# Nanobody mutants against a DUF86 domain-containing protein from Bacteroidia

Target sequence: MFDTELALDTLSQIKDTLSMIMARTSHIHKVDDFYMNESGMILLDSVCMKLVAVGEAIKNLDKITNKELLLKYPAVNWKDIKGMRDIIVHHYFDIDASVILYSLQKEVPDLYSTICVMLRDLSR

Starting nanobody, numbered sequentially along the chain: EVKLVESGGGLVQPGGSLRLSCAASGSISRLIFIGWYRQTPGKQRDLVADILPNGIADYGDSVKGRFTISRDNTKNTVYLQMNSLKPEDTAVYYCYGVKSRRTDYWGQGTQVTVSS

Modelled complex:
């Protein structure tokens, strides 16, 4: 009952963005890794912007799918994922890098896996 | 863009094993999924197994527990280990990969025959 092609395009963009985040942060294991030099601090800003984009895309996916698709994948806390954009935007000047690190270590891999499963399920 | 070539088919007795390979001419890491379908004469193609970029696999009910799919991204190859083969596993096995809803790839197929 929803535009499957638009949903697949949105899912693909989310997957690509998450893959890029994981590749670029593979050397980040602790908060201090962001702050060792200028390139680490630029990376933190980039990750924040990408997480905002992912959160927006998830909100849009929910809208595109009439709030029906995400419910089928309850292993992800979709409220937390959608709320990540709001946290970053409202606290940008005092962003707690430990929150970002937690997202990178715990939320991003699980979200990526779920997006891949969604893509497969909708592409069969 | 991506060409899929199967190998490893053949004749085997019931209870035997075969390992199928699907070699890709391009990177399989960019595919949404890749795997195997099979077709017996007069029937539609049935899912045997598929595997996601991160290694999550799915199997058709009739092969679960007997077949194992795996992937080697460095060789751009997907494997299907088929154990405890039965006559009903006789079919042409096709490698199948999906890049997007509009772009998918099929191999030419390899015959597997399980017969005494």
């Amino acid at each position: 009952m929803f535009d499957t092609e638009l949903a697949l395009d949105t899912l693909s963009q989310i997957k690509d963005t998450l893959s890029m985040i994981m590749a670029r942060t593979s050397h980040i294991h602790k908060v201090d890794d962001f702050y060792m030099n200028e390139s680490g601090m630029i990376l933190l800003d980039s990750v924040c912007m990408k997480l905002v984009a992912v959160g927006e895309a998830i909100k849009n996916l929910d809208k595109i799918t009439n709030k029906e698709l995400l419910l089928k994948y309850p292993a992800v806390n979709w409220k937390d994922i959608k709320g990540m954009r709001d946290i970053i935007v409202h606290h940008y000047f005092d962003i707690d890098a430990s929150v970002i690190l937690y997202s990178l270590q715990k939320e991003v891999p699980d979200l990526y896996s779920t997006i891949c499963v969604m893509l497969r399920d909708l592409s069969r | 863009e991506v060409k899929l070539v199967e190998s490893g088919g053949g004749l085997v007795q019931p209870g035997g094993s075969l390992r199928l390979s699907c070699a890709a001419s391009g990177s399989i890491s960019r595919l949404i999924f890749i795997g195997w379908y099979r077709q017996t004469p007069g029937k539609q193609r049935d899912l045997v197994a598929d595997i996601l970029p991160n290694g999550i696999a799915d199997y058709g009910d009739s092969v679960k527990g007997r077949f194992t799919i795996s992937r080697d991204n460095t060789k751009n190859t997907v494997y299907l280990q088929m154990n405890s083969l039965k006559p009903e596993d006789t079919a042409v096995y096709y490698c199948y990969g999906v890049k997007s809803r509009r772009t998918d790839y099929w191999g030419q197929g390899t015959q597997v025959t399980v017969s005494s």

All structures and outcomes described here were predicted by a model, and none was tested experimentally.

## Mutant 1: p.Asp58Gln

The change p.Asp58Gln in CDR2 was predicted to bind worse than the starting design. The binder's Asp58 had formed a salt bridge with Arg124, the last residue of the target, and the mutant could not be placed with confidence. Glutamine can form hydrogen bonds but has no charge, so losing the attraction to arginine was a likely cause.

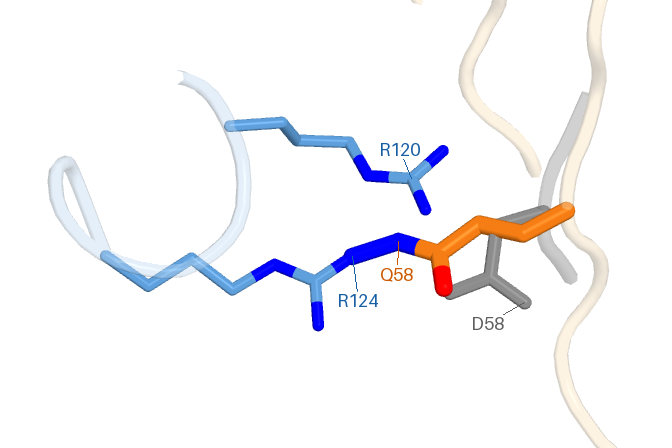
Close-up of p.Asp58Gln with target Arg120 and Arg124, showing the old side chain in gray, the new one in orange and target residues in blue. The close-ups each come from a single predicted structure, whose polar contacts are dashed; the text counts only contacts that most of the models share.

## Mutant 2: p.Ile56Asn and p.Arg102Ser

Together, p.Ile56Asn and p.Arg102Ser came out behind in the prediction. Ile56 in CDR2 had only grazed target Ser113, while Arg102 in CDR3 had made a salt bridge with target Glu5. No dependable model of the new complex emerged. Serine cannot replace that charge pair, and asparagine made position 56 polar, so either change could have been responsible.

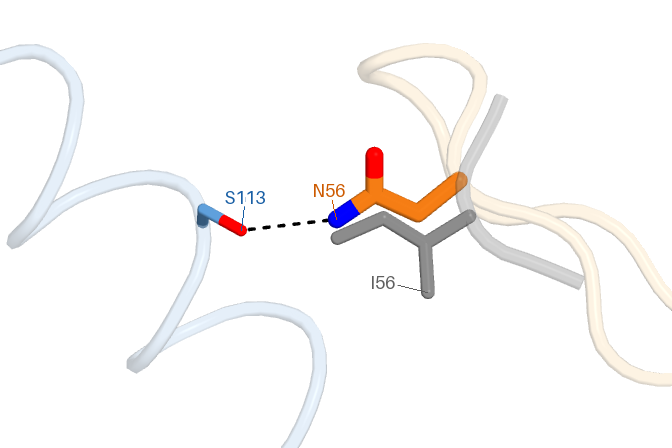
Close-up of p.Ile56Asn with target Ser113.

## Mutant 3: p.Asp58Gln and p.Arg102Asn

The calculation disfavored p.Asp58Gln combined with p.Arg102Asn. Neutral amides replaced the binder's charged partners for target Arg124 and Glu5, and the binding arrangement became uncertain. Since p.Asp58Gln had been unfavorable alone, this said little about position 102. The starting design remained the running best.

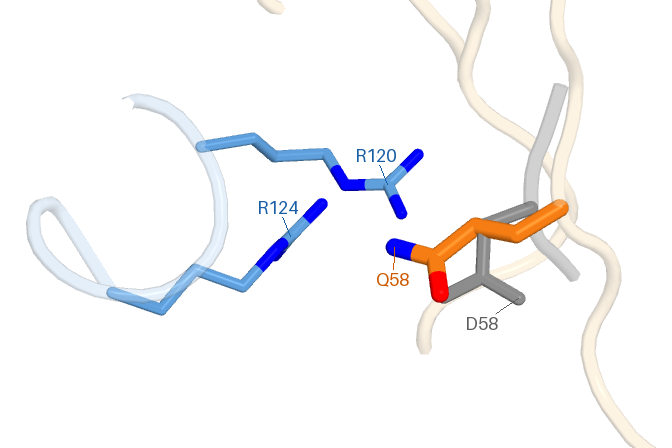
Close-up of p.Asp58Gln with target Arg120 and Arg124.

## Mutant 4: p.Leu52Thr

In CDR2, p.Leu52Thr was predicted to bind better and became the running best. Threonine rested against the same helical target residues as leucine had: Cys116, Val117 and Arg120. New packing appeared around it, with binder Ile32 against Arg120, Pro53 against Cys116 and Asn54 against Ser113. The shorter side chain may have let the loops settle closer to the helix.

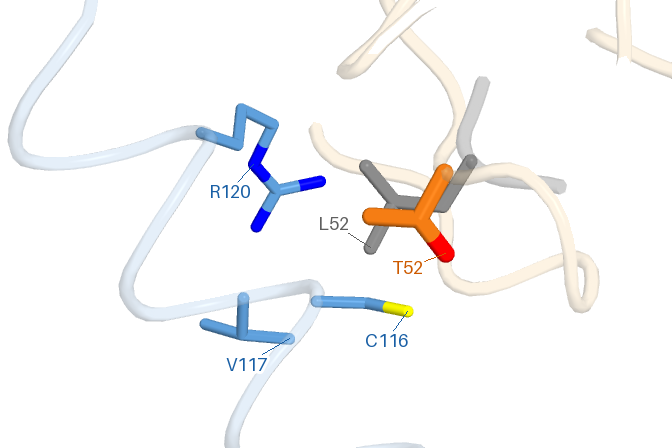
Close-up of p.Leu52Thr with target Cys116, Val117 and Arg120.

## Mutant 5: p.Asp50Thr and p.Val98Pro

The pair p.Asp50Thr and p.Val98Pro was computed to be strongly unfavorable. Asp50 in CDR2 had formed salt bridges with both Arg120 and Arg124 of the target, whereas Val98 in CDR3 had just brushed Ser123. The mutant's position on the target was unresolved. Removing a charge shared by two arginines was a plausible cause, though proline could also have distorted the base of CDR3.

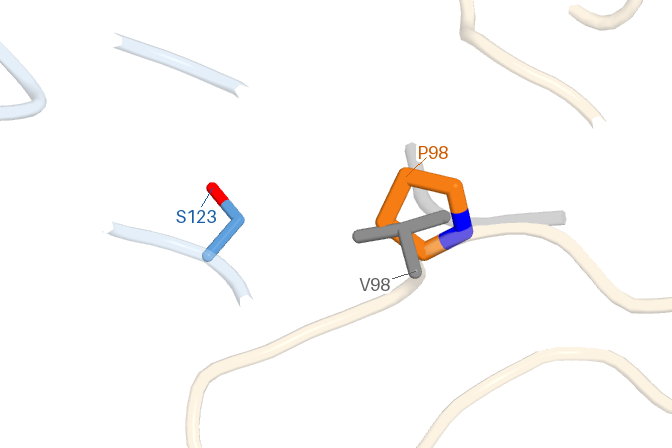
Close-up of p.Val98Pro with target Ser123, the mutant laid onto the earlier design's pose.

## Mutant 6: p.Arg101Pro

With p.Arg101Pro in CDR3, the design fell behind the running best in the prediction. Arg101 had lain against target Thr4 and Leu8 and formed a salt bridge with Glu5. The model offered no reliable placement for the mutant. Arginine supplies both a long aliphatic stem for packing and a charged tip, whereas proline is short and neutral.

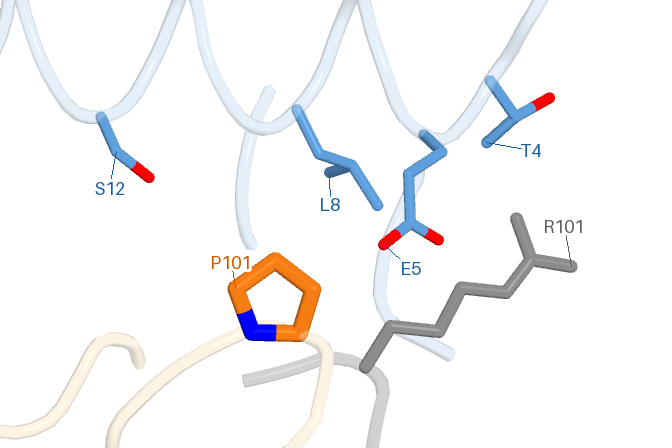
Close-up of p.Arg101Pro with target Thr4, Glu5, Leu8 and Ser12.

## Mutant 7: p.Pro53Met

The change p.Pro53Met was predicted to bind much worse. Pro53 had sat against target Cys116, and with methionine the complex could not be modelled confidently. Proline's compact ring may have both fitted the space and held the CDR2 turn in shape, which a long, flexible side chain would do less well.

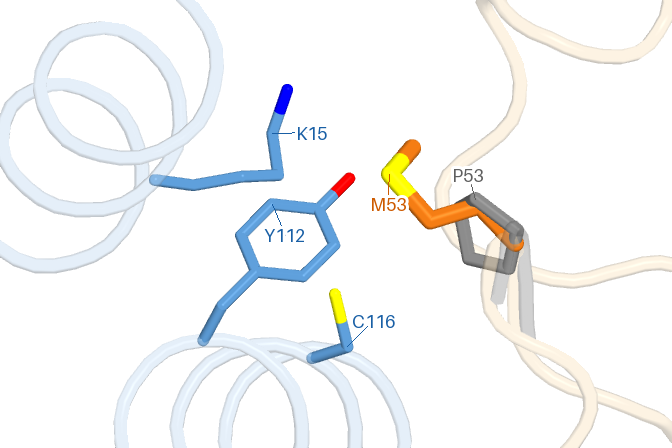
Close-up of p.Pro53Met with target Lys15, Tyr112 and Cys116.

## Mutant 8: p.Ile51Thr and p.Tyr96Lys

The calculation favored p.Ile51Thr with p.Tyr96Lys, and both were carried into the new running best. Neither Ile51 in CDR2 nor Tyr96 at the base of CDR3 had touched the target consistently. Afterward, Thr51 made marginal contact with target Arg120, Lys96 still had no steady partner, and binder Ile32 lost its packing against Arg120. These contacts did not explain the gain, and neither change could be credited alone.

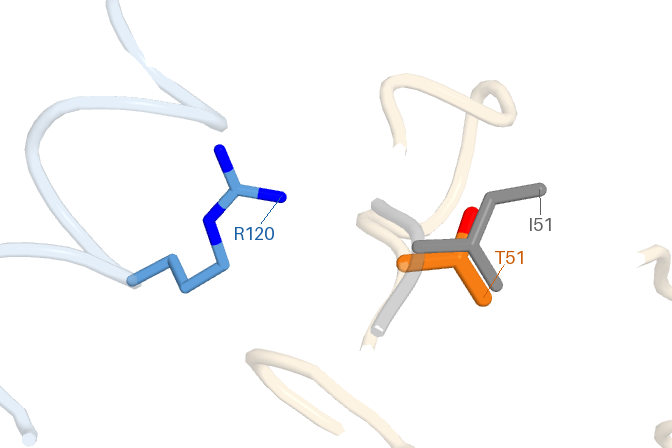
Close-up of p.Ile51Thr with target Arg120.

## Mutant 9: p.Ile32Val and p.Phe33Leu

Two CDR1 changes, p.Ile32Val and p.Phe33Leu, came out far behind in the prediction. Ile32 had packed against target Leu119 and Ser123, and Phe33 against Arg120, Ser123 and Arg124. The mutant had no well-defined binding position. Both replacements were hydrophobic but smaller, suggesting that this patch needed bulk, or perhaps a flat aromatic face beside the arginines.

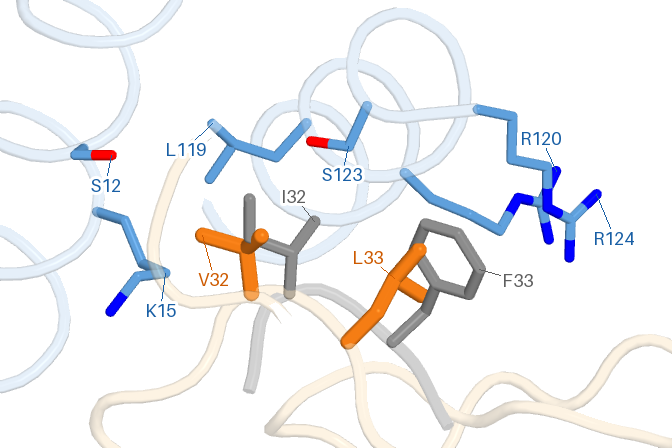
Close-up of p.Ile32Val and p.Phe33Leu with target residues including Leu119, Arg120, Ser123 and Arg124.

## Mutant 10: p.Arg101Pro

On the current running best, p.Arg101Pro was computed to be unfavorable. Arg101 had packed along target Thr4, Glu5 and Leu8 and paired with the charge of Glu5, while proline reached only Leu8. Binder Arg102 picked up a salt bridge with Glu5, but this apparently did not make up for what Arg101 had provided.

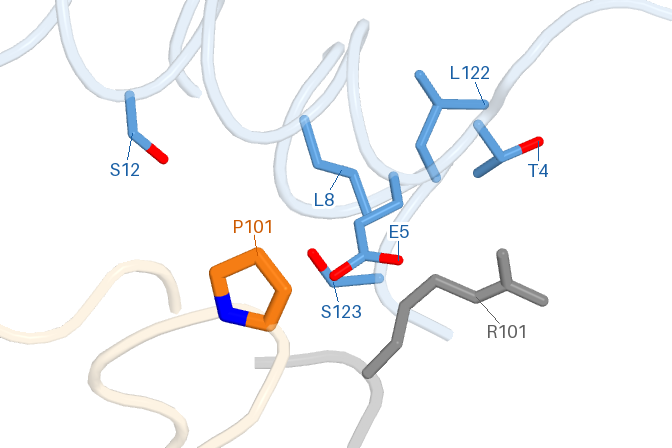
Close-up of p.Arg101Pro with target residues including Thr4, Glu5 and Leu8.

## Mutant 11: p.Ile56Gly and p.Asp58Val

Combining p.Ile56Gly and p.Asp58Val was strongly disfavored by the calculation. By this stage Ile56 packed against target Val117 and made a backbone hydrogen bond to Arg120, while Asp58 lay against Arg124 in a salt bridge. No trustworthy arrangement was found for the mutant. Glycine removed a hydrophobic side chain and valine removed a charge, and both losses could have weakened the modelled hold of CDR2.

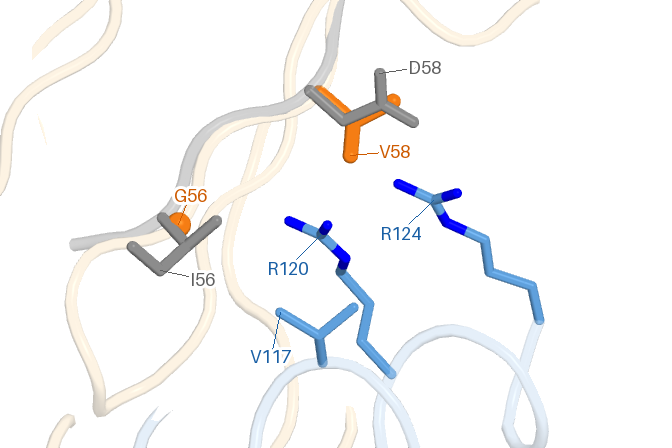
Close-up of p.Ile56Gly and p.Asp58Val with target Val117, Arg120 and Arg124, the mutant laid onto the earlier design's pose.

## Mutant 12: p.Thr52Ala

Predicted binding was much worse with p.Thr52Ala. Thr52 had fitted against target Cys116, Val117 and Arg120, and the alanine mutant could not be positioned reliably. Shortening leucine to threonine had helped, but a lone methyl group was probably too little to fill this site, and it also lacked threonine's hydroxyl.

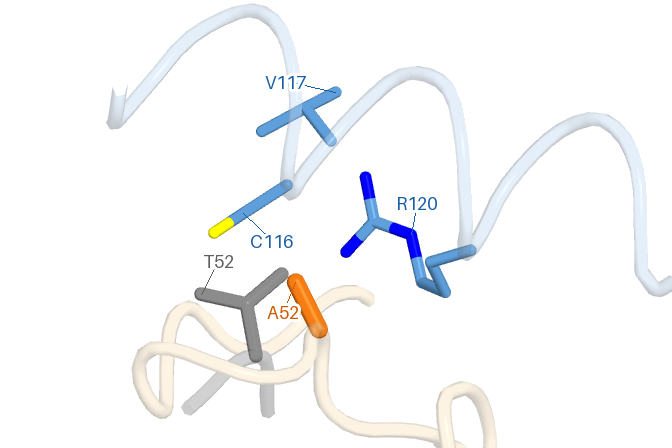
Close-up of p.Thr52Ala with target Cys116, Val117 and Arg120.

## Mutant 13: p.Ile56Val and p.Asp104Ser

The mutant carrying p.Ile56Val and p.Asp104Ser came out ahead in the prediction and became the running best. Val56 kept isoleucine's packing against target Val117 and its backbone hydrogen bond to Arg120. Position 104 in CDR3 had no persistent target contact before or after. A smaller branched side chain thus seemed sufficient at 56, but the contacts revealed neither why the pair helped nor which change mattered.

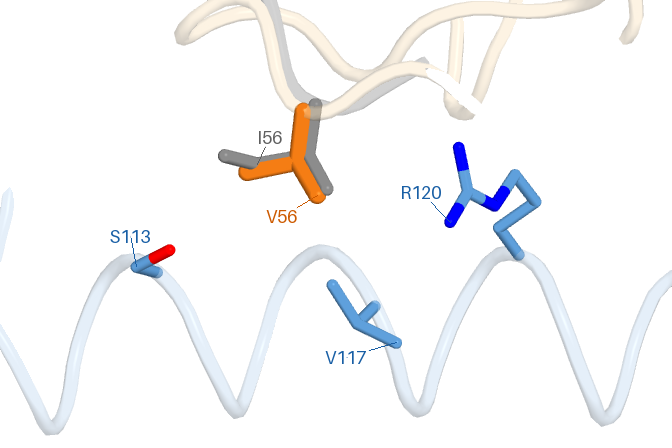
Close-up of p.Ile56Val with target Ser113, Val117 and Arg120.

## Mutant 14: p.Thr52Val and p.Arg101Pro

Made together, p.Thr52Val and p.Arg101Pro were computed to be highly unfavorable. Val52 kept target Cys116 and Arg120 but lost Val117. Nearby, binder Val56 lost its backbone hydrogen bond to Arg120, and Asp58 its packing against Arg124. Pro101 retained Leu8 but gave up arginine's contact with Ser123 and its salt bridge with Glu5, which passed to Arg102. Valine is nearly the same shape as threonine, so the disturbance in CDR2 hinted at a role for the hydroxyl, although no hydrogen bond from it to the target had been seen.

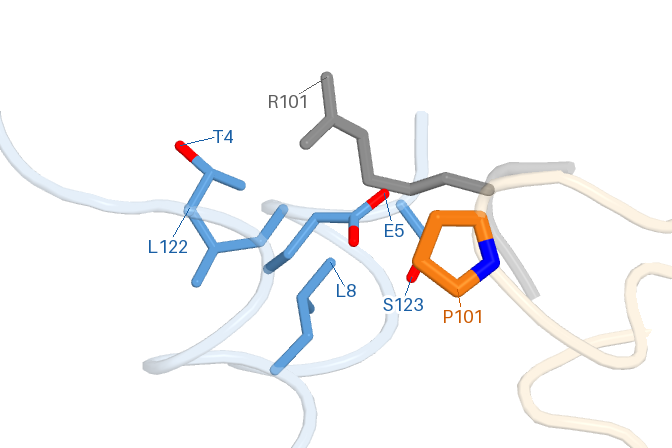
Close-up of p.Arg101Pro with target residues including Glu5, Leu8 and Ser123.

## Mutant 15: p.Arg101Pro

Alone on the same running best, p.Arg101Pro was predicted to bind worse. Proline again kept only target Leu8, losing Ser123 and leaving Glu5 to binder Arg102. The setback was smaller than in mutant 14, and the CDR2 contacts survived, which pointed to p.Thr52Val as the source of the extra penalty there.

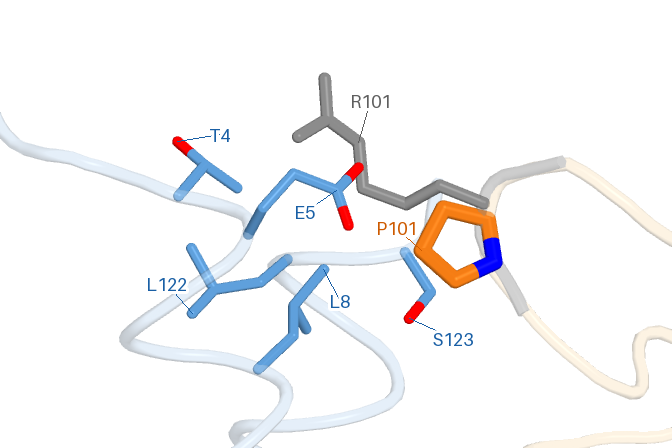
Close-up of p.Arg101Pro with target Thr4, Glu5, Leu8, Leu122 and Ser123.

## Mutant 16: p.Thr52Ile and p.Asn54Tyr

The prediction put p.Thr52Ile with p.Asn54Tyr far behind the running best. Thr52 had packed against target Cys116, Val117 and Arg120, and Asn54 had touched Tyr112 and Ser113, hydrogen bonding to the serine. How the mutant would sit on the target was unclear. Two larger side chains may have crowded CDR2 against the helix, and isoleucine also removed the hydroxyl at 52, but their effects could not be separated.

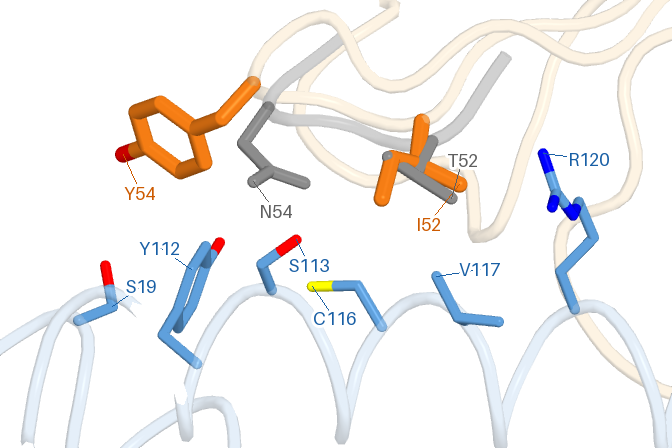
Close-up of p.Thr52Ile and p.Asn54Tyr with target residues including Tyr112, Ser113, Cys116, Val117 and Arg120.

## Mutant 17: p.Asn54Thr

The change p.Asn54Thr was favored by the calculation and joined the running best. Like asparagine, threonine packed against target Tyr112 and Ser113 and hydrogen bonded to Ser113. The unchanged contacts left the gain unexplained, though a compact, branched side chain might have made the same interactions with less flexibility.

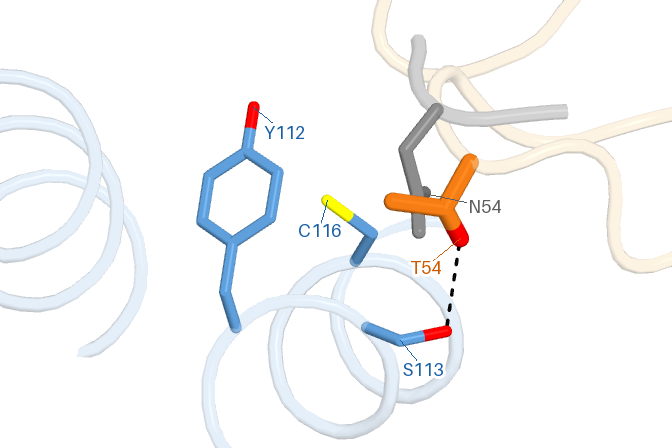
Close-up of p.Asn54Thr with target Tyr112, Ser113 and Cys116.

## Mutant 18: p.Lys99Pro and p.Arg101Pro

The CDR3 pair p.Lys99Pro and p.Arg101Pro came out about level in the prediction and was not adopted. Position 99 had no lasting target contact with either residue. Pro101 kept target Leu8 but lost Thr4, Ser123 and the Glu5 salt bridge, which Arg102 took over. Binder Asp50 gained packing against Arg120, while Ile32 lost Arg120 and Phe33 lost Arg124. Pro99 might have offset the usual cost of Pro101 by reshaping the loop, but it was never tried alone, and the running best had also changed since mutant 15.

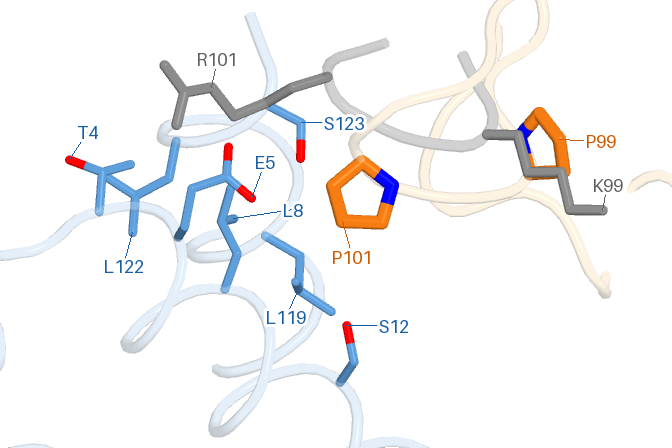
Close-up of p.Lys99Pro and p.Arg101Pro with target residues including Thr4, Glu5, Leu8 and Ser123.

## The overall best design

Mutant 17 was the best overall, carrying p.Ile51Thr, p.Leu52Thr, p.Asn54Thr, p.Ile56Val, p.Tyr96Lys and p.Asp104Ser. It was predicted to bind far better than the starting nanobody, with moderate confidence in the modelled interface.

Final sequence: EVKLVESGGGLVQPGGSLRLSCAASGSISRLIFIGWYRQTPGKQRDLVADTTPTGVADYGDSVKGRFTISRDNTKNTVYLQMNSLKPEDTAVYYCKGVKSRRTSYWGQGTQVTVSS

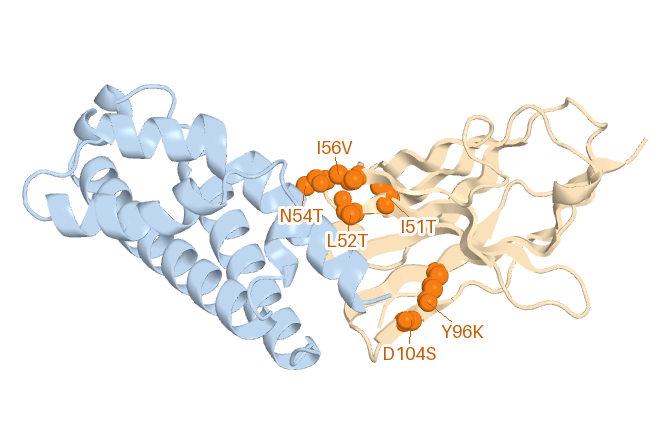
The whole final complex, with the target in pale blue, the binder in pale orange and side chains that differ from the start as orange spheres.

## What this target wants from a binder

The predictions favored a CDR2 that fitted closely along the target helix from Tyr112 to Arg120. That meant threonine at binder position 52 against Cys116, Val117 and Arg120, proline at 53 against Cys116, a small hydrogen-bonding threonine at 54 beside Ser113, and a branched hydrophobic residue such as valine at 56 against Val117. Thr51, Lys96 and Ser104 arrived in favorable pairs, but their individual value remained unknown.

Around this center, the favored designs kept acidic Asp50 and Asp58 facing target Arg120 and Arg124, and bulky Ile32 and Phe33 covering Leu119, Arg120, Ser123 and Arg124. In CDR3, the long, positive Arg101 paired with Glu5 while packing against Thr4, Leu8 and Ser123.

Single changes argued against glutamine at 58, alanine at 52, methionine at 53 and proline at 101, and valine at 52 also appeared costly. On the weaker evidence of paired changes, the predictions also discouraged neutralizing Asp50, shrinking the CDR1 side chains, placing glycine or asparagine at 56, and enlarging positions 52 and 54.